# A nanobody against a tetratricopeptide repeat protein

The target was a tetratricopeptide repeat family protein from a hydrothermal vent metagenome.

Target sequence: MMRAADGGHSAAQNNIGLSYLHGLGTEKDDKKAFEWFDKSANQGFSYAQSELGMLYYDGKGIDKDIKLAKNWWLTAAMQEDEYAQFNLASLMLEQDDIKQAYYWFNRAMQNKHPDAEAALKLLKENYVE

Starting nanobody, numbered sequentially rather than by an antibody scheme: QVQLVETGGGLVQPGGSLRLSCTASGFTFNQNIATWYRQAPGKQRELVAVIIYLAGKTNYTDSVRGRFTISRDNTKNMVYLQMNSLKPEDTAVYYCNVNGTNSWGQGTQVTVSS

Folding the sequences together gives this model.
């Protein structure tokens, strides 16, 4: 697994990133998690792109950068990653872009994100009266 | 496996305050909605408050609006319920939950009594 990850296997790289992020079989290390997700995301693996977006958003293992978080989530969302779509929608909502929040929550719901329907209901109750 | 743990309940006099906490193992809240529910004796479980974790956007059932505040701590993967101006009708077991987990913790008992 580690040699395959060093050789560029994106799913293996993502799994190593998750291990460092959550301390699975290792101590938690946000910087190492970032490094492994970065390798995987740059190969186009949407799950890693979604995780990388979250690390930039939170400033975990890398300086906080909302613009890069948005760009990585958009990249993954265009690959129909429902968690990236949900996160992108949430960011749009945080930035008061209600129309884009609706759009991306709907895309996430179509891709069966477990919380997308509830998020849309919350928006309708607070913003479309 | 996702495990949710609620803490912070207790006995308090009317008008008092409590802060409930919810922690999770096996996932992080940051891509989800978190919800507080409560169940009073002889009643069905009812929604109390919701938060879109990342955005920080919230909603409340009418009976608690203005008295309860749901919040989160991104750095600690925690969700809170601040309960102020507590009333006897707030007496219940309080649960946190995340859609898609289909798991419930033990809850935390809140009792408001003179």

All structures and effects on binding described here were predicted by a computational model, and none was measured.

## The binding loops

The first variant put proline in place of both Ile33 and Thr58 of the nanobody, and lysine in place of Asn99. Predicted binding worsened. Neither it nor the starting design settled into a reliable position on the target, so contacts could not explain the difference. The starting design remained the reference, the best so far.

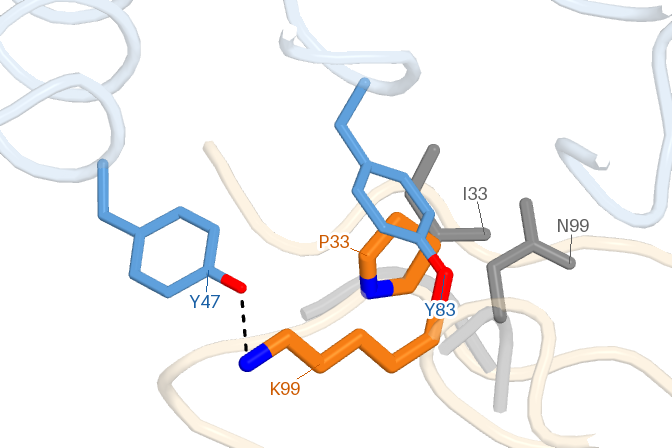
Proline at 33 and lysine at 99 near target Tyr47 and Tyr83, with the old binder laid onto the new pose (old side chains gray, new orange, target blue). These views use one predicted model apiece and draw its polar contacts as dashes; the discussion ignores those that don't recur across predictions.

By the model's reckoning, the variant with glycine in place of Asn30, phenylalanine in place of Leu54 and threonine in place of Lys57 was a weaker binder than the reference. Its placement was again too uncertain to interpret, and the swaps were dropped.

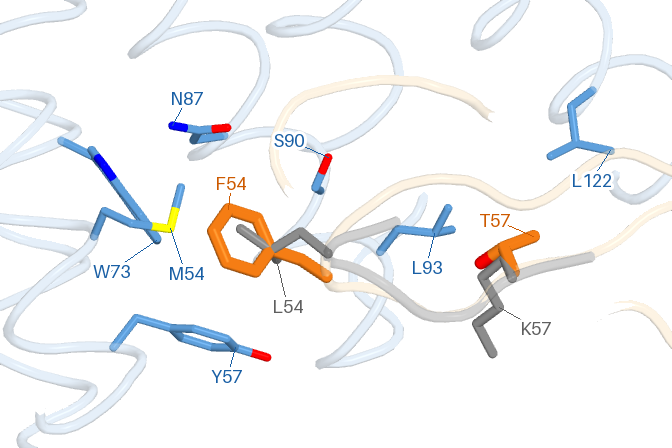
Phenylalanine at 54 and threonine at 57, with target Met54, Tyr57, Trp73 and Leu93.

The predicted affinity conferred by histidine in place of Asn30, leucine in place of Ile33 and arginine in place of Lys57 exceeded that of the reference. A credible complex now emerged. His30 lay against the target's Tyr83, and Leu33 against its Phe86 and Asp115. Arg57 rested on target Leu93, hydrogen-bonded to that residue's backbone and formed a salt bridge with Asp96. Anchoring CDR1 and CDR2 together may have fixed the orientation, though no single swap could be credited. All three were carried forward.

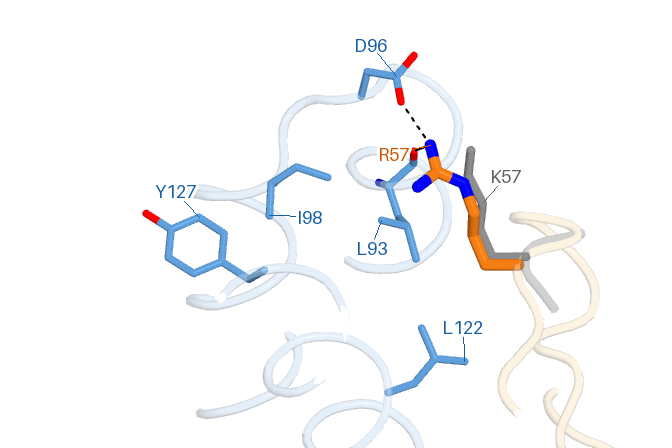
Arginine in place of Lys57, with target Leu93, Asp96 and Tyr127.

## Around target Asp115 and Leu122

Isoleucine in place of Thr28 came with asparagine in place of Gly100, and modelled binding improved. Position 28 only grazed the target's His22, before and after. In CDR3, Gly100 had made a backbone hydrogen bond to target Asp115, whereas Asn100 bonded to the backbone of Pro114. An amide side chain can reach polar groups that glycine cannot, making this the likelier contributor, although it was not isolated. Both swaps entered the reference.

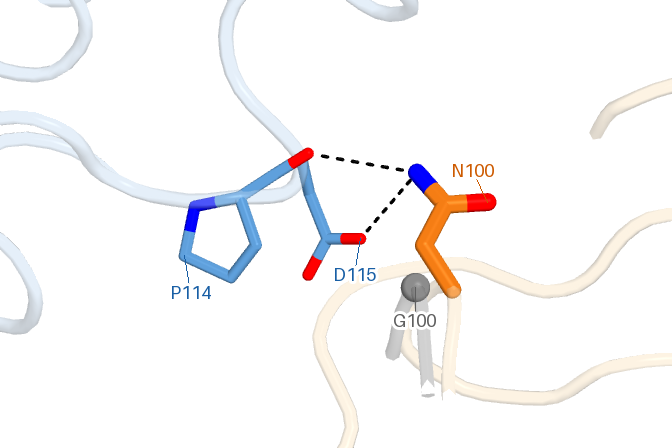
Asparagine in place of Gly100, with target Pro114 and Asp115.

With glutamate in place of Asn32, methionine in place of Leu33 and phenylalanine in place of Val50, the nanobody was reckoned a weaker binder than the reference. Asn32 had packed against and hydrogen-bonded to the target's His113 and Asp115. Glu32 kept only the contact with Phe86 and brought its negative charge close to Asp115, a plausible penalty. Met33 touched Asp115 as leucine had. Phe50 pressed on target Leu122, which valine had scarcely reached, while the binder's Ile52 lost that contact. None of these swaps was kept.

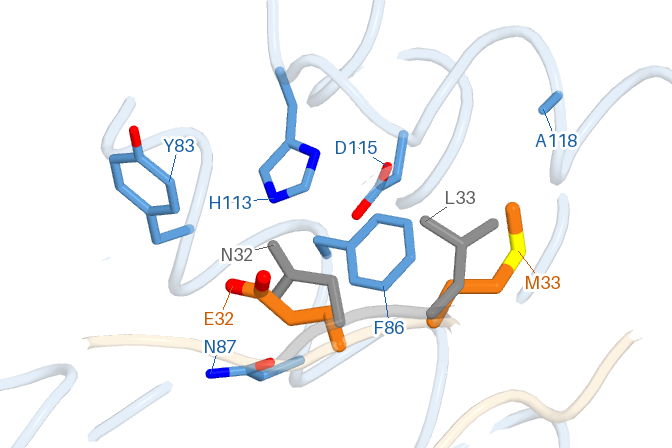
Glutamate at 32 and methionine at 33, with target Phe86, His113 and Asp115.

The computed affinity with leucine in place of Ile52 trailed that of the reference. This CDR2 side chain still met the target's Leu122 but exchanged Ala119 for Phe86, and the binder's His30 lost both its packing and its hydrogen bond with target Glu51. Since the two side chains are isomers, the position of the branch probably mattered to how the nanobody sat. Isoleucine stayed.

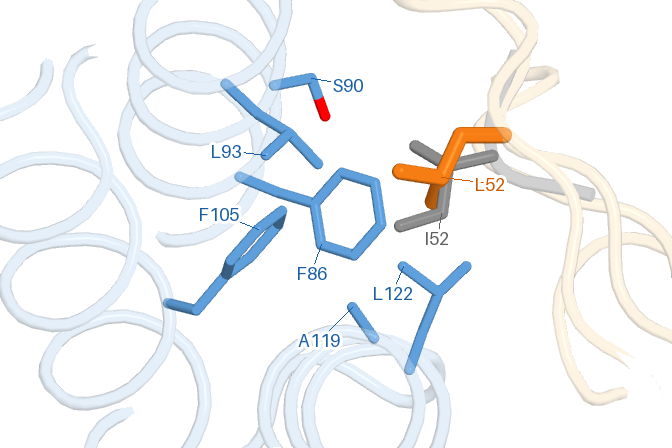
Leucine in place of Ile52, with target Phe86, Ala119 and Leu122.

## CDR1 and the contact with target Asp96

The next swap was isoleucine in place of Gln31, and predicted binding improved. Neither residue touched the target consistently. Elsewhere, the binder's Ala55 gained packing against target Glu94, while His30 stopped packing on Glu51. The contacts offered no clear explanation, though an indirect effect on loop shape was possible. Ile31 joined the reference.

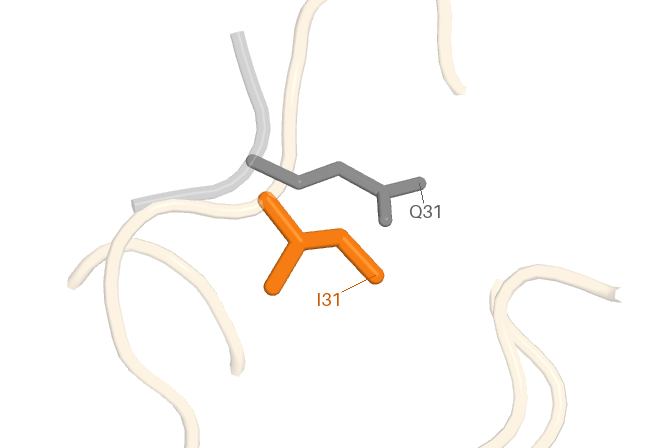
Isoleucine in place of Gln31, with no target residue near enough to be drawn.

In the model, the variant with lysine in place of Arg57 was about as good a binder as the reference. Lysine preserved the packing on target Leu93 and the salt bridge with Asp96, but gave up hydrogen bonds to Tyr127 and the backbones of Leu93 and Glu94. The binder's Asn59 also lost its bond to target Asn126. A long, positively charged side chain apparently supplied most of what mattered here. The reference kept arginine.

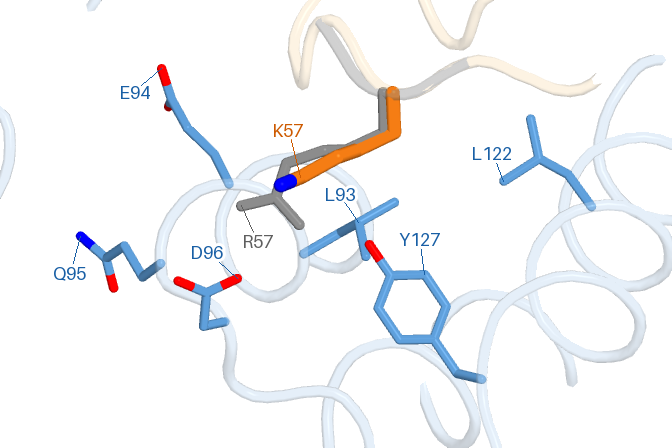
Lysine in place of Arg57, with target Leu93, Glu94, Asp96 and Tyr127.

Histidine in place of Phe29 conferred a predicted affinity above that of the reference. Phenylalanine had merely brushed the target's His22, whereas histidine packed on Leu18 and hydrogen-bonded to Glu51. A ring able to donate a hydrogen bond seemed to suit these mixed hydrophobic and acidic surroundings, even though the backbone of binder Thr58 lost its bond to target Asn126. His29 was carried forward.

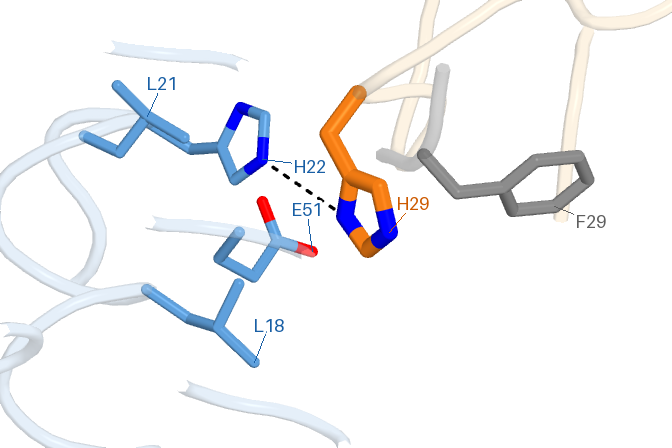
Histidine in place of Phe29, with target Leu18, His22 and Glu51.

## CDR3 and its partners in CDR2

Serine in place of Thr101 was paired with aspartate in place of Asn102, and computed binding held roughly level. Neither CDR3 position had a lasting contact with the target before or after, which probably explained the tolerance. The reference was unchanged.

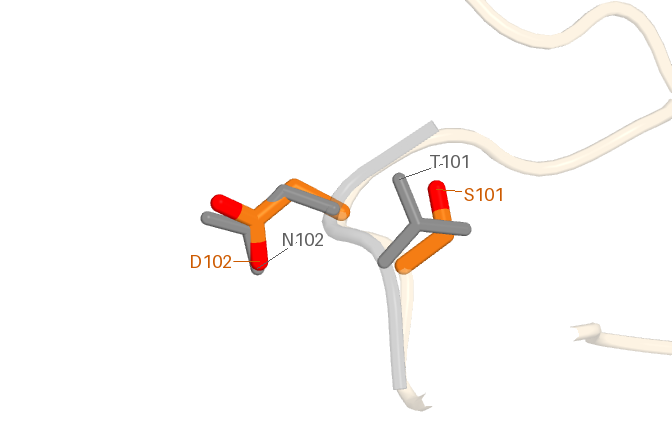
Serine at 101 and aspartate at 102, with no target residue close enough to show.

By the model's estimate, the variant with only aspartate in place of Asn102 bound about as well as the reference. The added negative charge had no steady partner on the target to attract or repel, and it was not adopted.

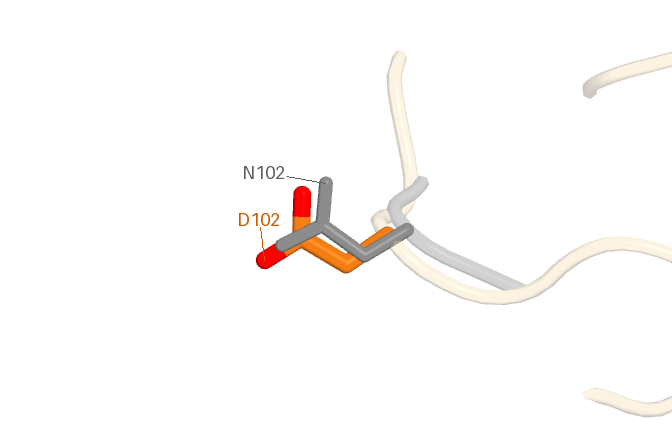
Aspartate in place of Asn102, with no target residue within drawing range.

The predicted affinity conferred by lysine in place of Arg57, glycine in place of Asn100 and aspartate in place of Asn102 fell far below that of the reference. Lys57 again kept the salt bridge with target Asp96 but lacked the bonds to the Leu93 and Glu94 backbones. Asp102 stayed out of contact, and binder Val50 gained packing on target Leu122. Gly100 retained the backbone bond to Asp115 but lost the bond to Pro114. Because the other two swaps had each been tolerated alone, suspicion fell on the glycine, although a combined effect remained possible. The variant was set aside.

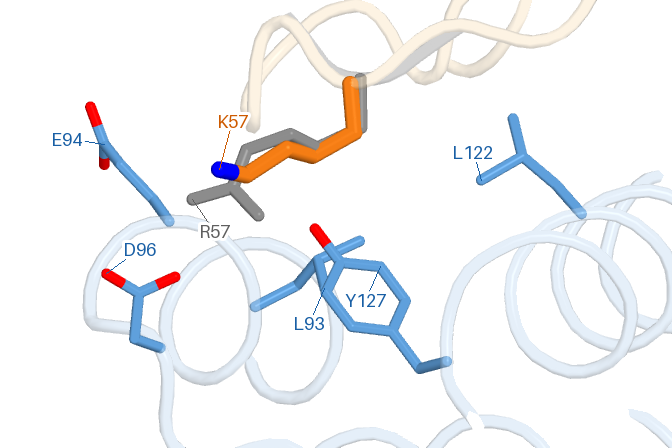
Lysine in place of Arg57, with target Leu93, Glu94 and Asp96.

Serine in place of Thr101 was then examined alone, and modelled binding was essentially unchanged. Removing a methyl group from a residue with no persistent target contact appeared to matter little. Threonine remained.

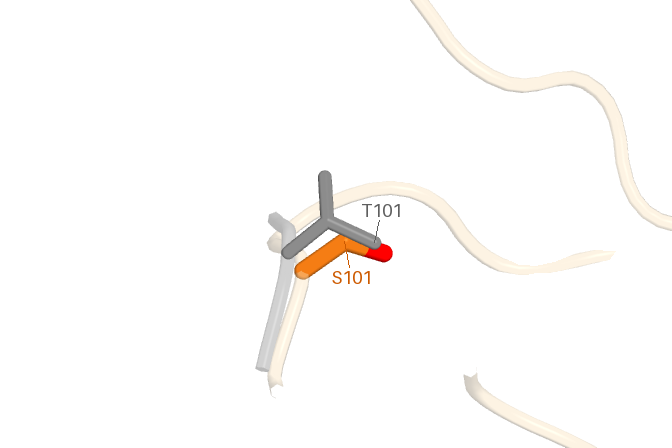
Serine in place of Thr101, with no target residue near enough to appear.

The variant with valine in place of Leu54, arginine in place of Asn99 and lysine in place of Asn100 was computed to be a much weaker binder than the reference. Val54 kept leucine's contacts with the target's Met54, Tyr57, Trp73 and Ser90, exchanged Glu94 for Leu91, and added a backbone bond to Tyr57. Position 99 traded a glancing contact with target Asp115 for one with Tyr83, and Lys100 lost the hydrogen bonds to Pro114 and Asp115. The binder's His30, Asn32 and Arg57 lost bonds too, although Asn32 found other partners and Phe27 reached target Leu18. With changes so widespread, blame could not be assigned, and no swap was retained.

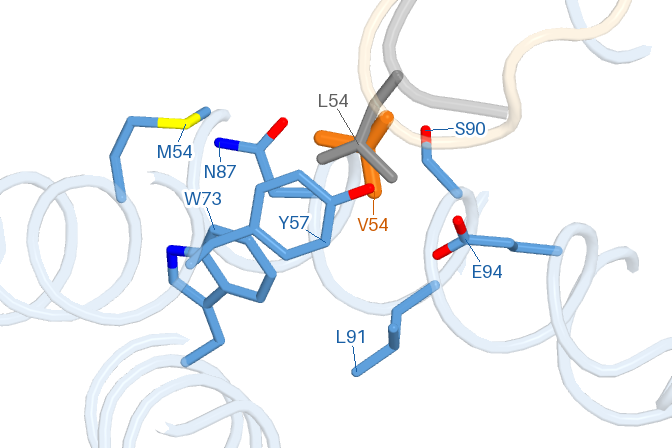
Valine in place of Leu54, with target Met54, Tyr57, Trp73 and Leu91.

## CDR2 against the target's helices

With lysine in place of Asn59, expected affinity trailed that of the reference. Asparagine had packed on target Leu122 and hydrogen-bonded to Glu125 and Asn126. Lysine kept the packing and formed a salt bridge with Glu125, but lost those hydrogen bonds and approached the target's Lys121. Repulsion may have helped outweigh both the salt bridge and the new contacts of binder Leu54 with target Leu91 and binder Thr58 with target Asn126. Asparagine stayed.

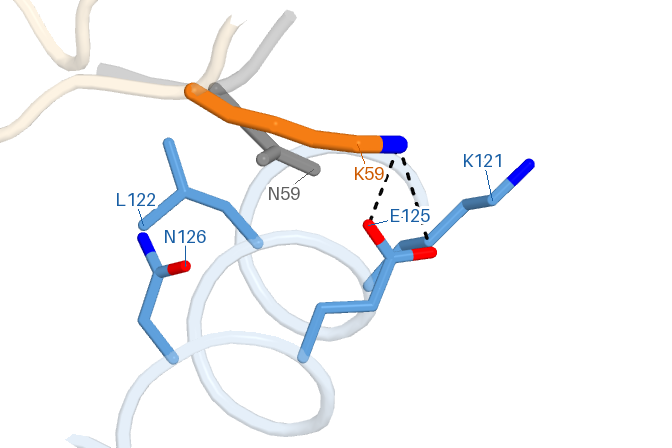
Lysine in place of Asn59, with target Lys121, Leu122, Glu125 and Asn126.

Proline in place of Leu54 came next, and predicted binding worsened sharply. The compact ring still touched the target's Met54 and Tyr57 and picked up Asn87, but no longer reached Trp73, Ser90 or Glu94. Contacts also shifted around the binder's Leu33, Val50, Ile52, Tyr53 and Ala55. Proline probably both underfilled the site and constrained the loop, and it was discarded.

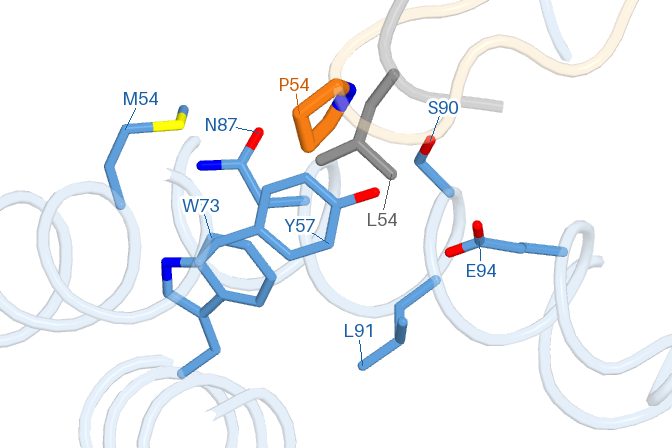
Proline in place of Leu54, with target Met54, Tyr57, Trp73 and Asn87.

By the model's reckoning, the variant with only valine in place of Leu54 was a far weaker binder than the reference. Valine packed on target Tyr57 and Ser90 and made a backbone bond to Tyr57, but lost Met54, Trp73 and Glu94. The binder's His29 also lost its bond to target Glu51, and Ala55 and Arg57 let go of Glu94. This swap alone thus sufficed for a large predicted loss. Its contacts differed from those in the earlier valine variant, but both missed Glu94, as proline had, suggesting that leucine's reach mattered. Leucine was kept.

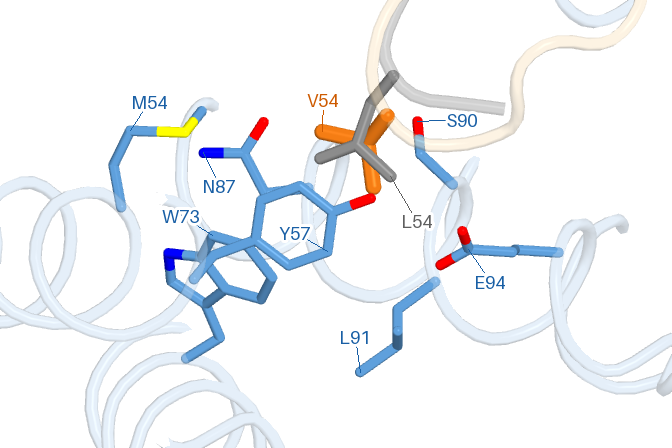
Valine in place of Leu54, with target Met54, Trp73, Ser90 and Glu94.

## What the target favors

The best design overall carried Ile28, His29, His30, Ile31, Leu33, Arg57 and Asn100. It had a confidently modelled interface and was predicted to bind far better than the starting nanobody.

Final sequence: QVQLVETGGGLVQPGGSLRLSCTASGFIHHINLATWYRQAPGKQRELVAVIIYLAGRTNYTDSVRGRFTISRDNTKNMVYLQMNSLKPEDTAVYYCNVNNTNSWGQGTQVTVSS

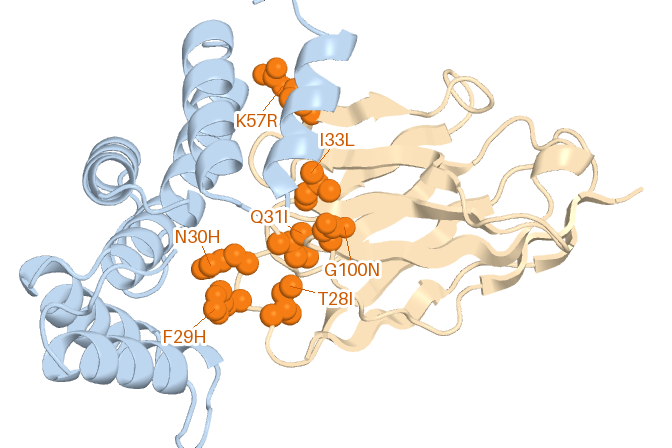
The final complex, with the target pale blue, the binder pale orange and the side chains that differ from the start as orange spheres.

In CDR2, the predictions favored hydrophobic side chains of particular shapes: leucine at 54 against the target's Met54, Tyr57 and Trp73, and isoleucine at 52 against its Phe105, Ala119 and Leu122. They accepted arginine or lysine at 57 opposite target Asp96, and preferred a neutral asparagine at 59 beside Glu125 and Asn126.

In CDR1 and CDR3, they favored hydrogen-bonding side chains facing acidic groups and backbone: histidines at 29 and 30 for target Glu51, and asparagines at 32 and 100 for Asp115 and Pro114. Leu33 added packing on target Asp115 and Ala118. Of these preferences, only that for His29 rested on a single swap. Isoleucine was favored at 31 for unclear reasons, while 101 and 102 tolerated the swaps tried.

The predictions argued against valine or proline at 54, leucine at 52 and lysine at 59. Less directly, they also discouraged an acid at 32 and the replacement of Asn100.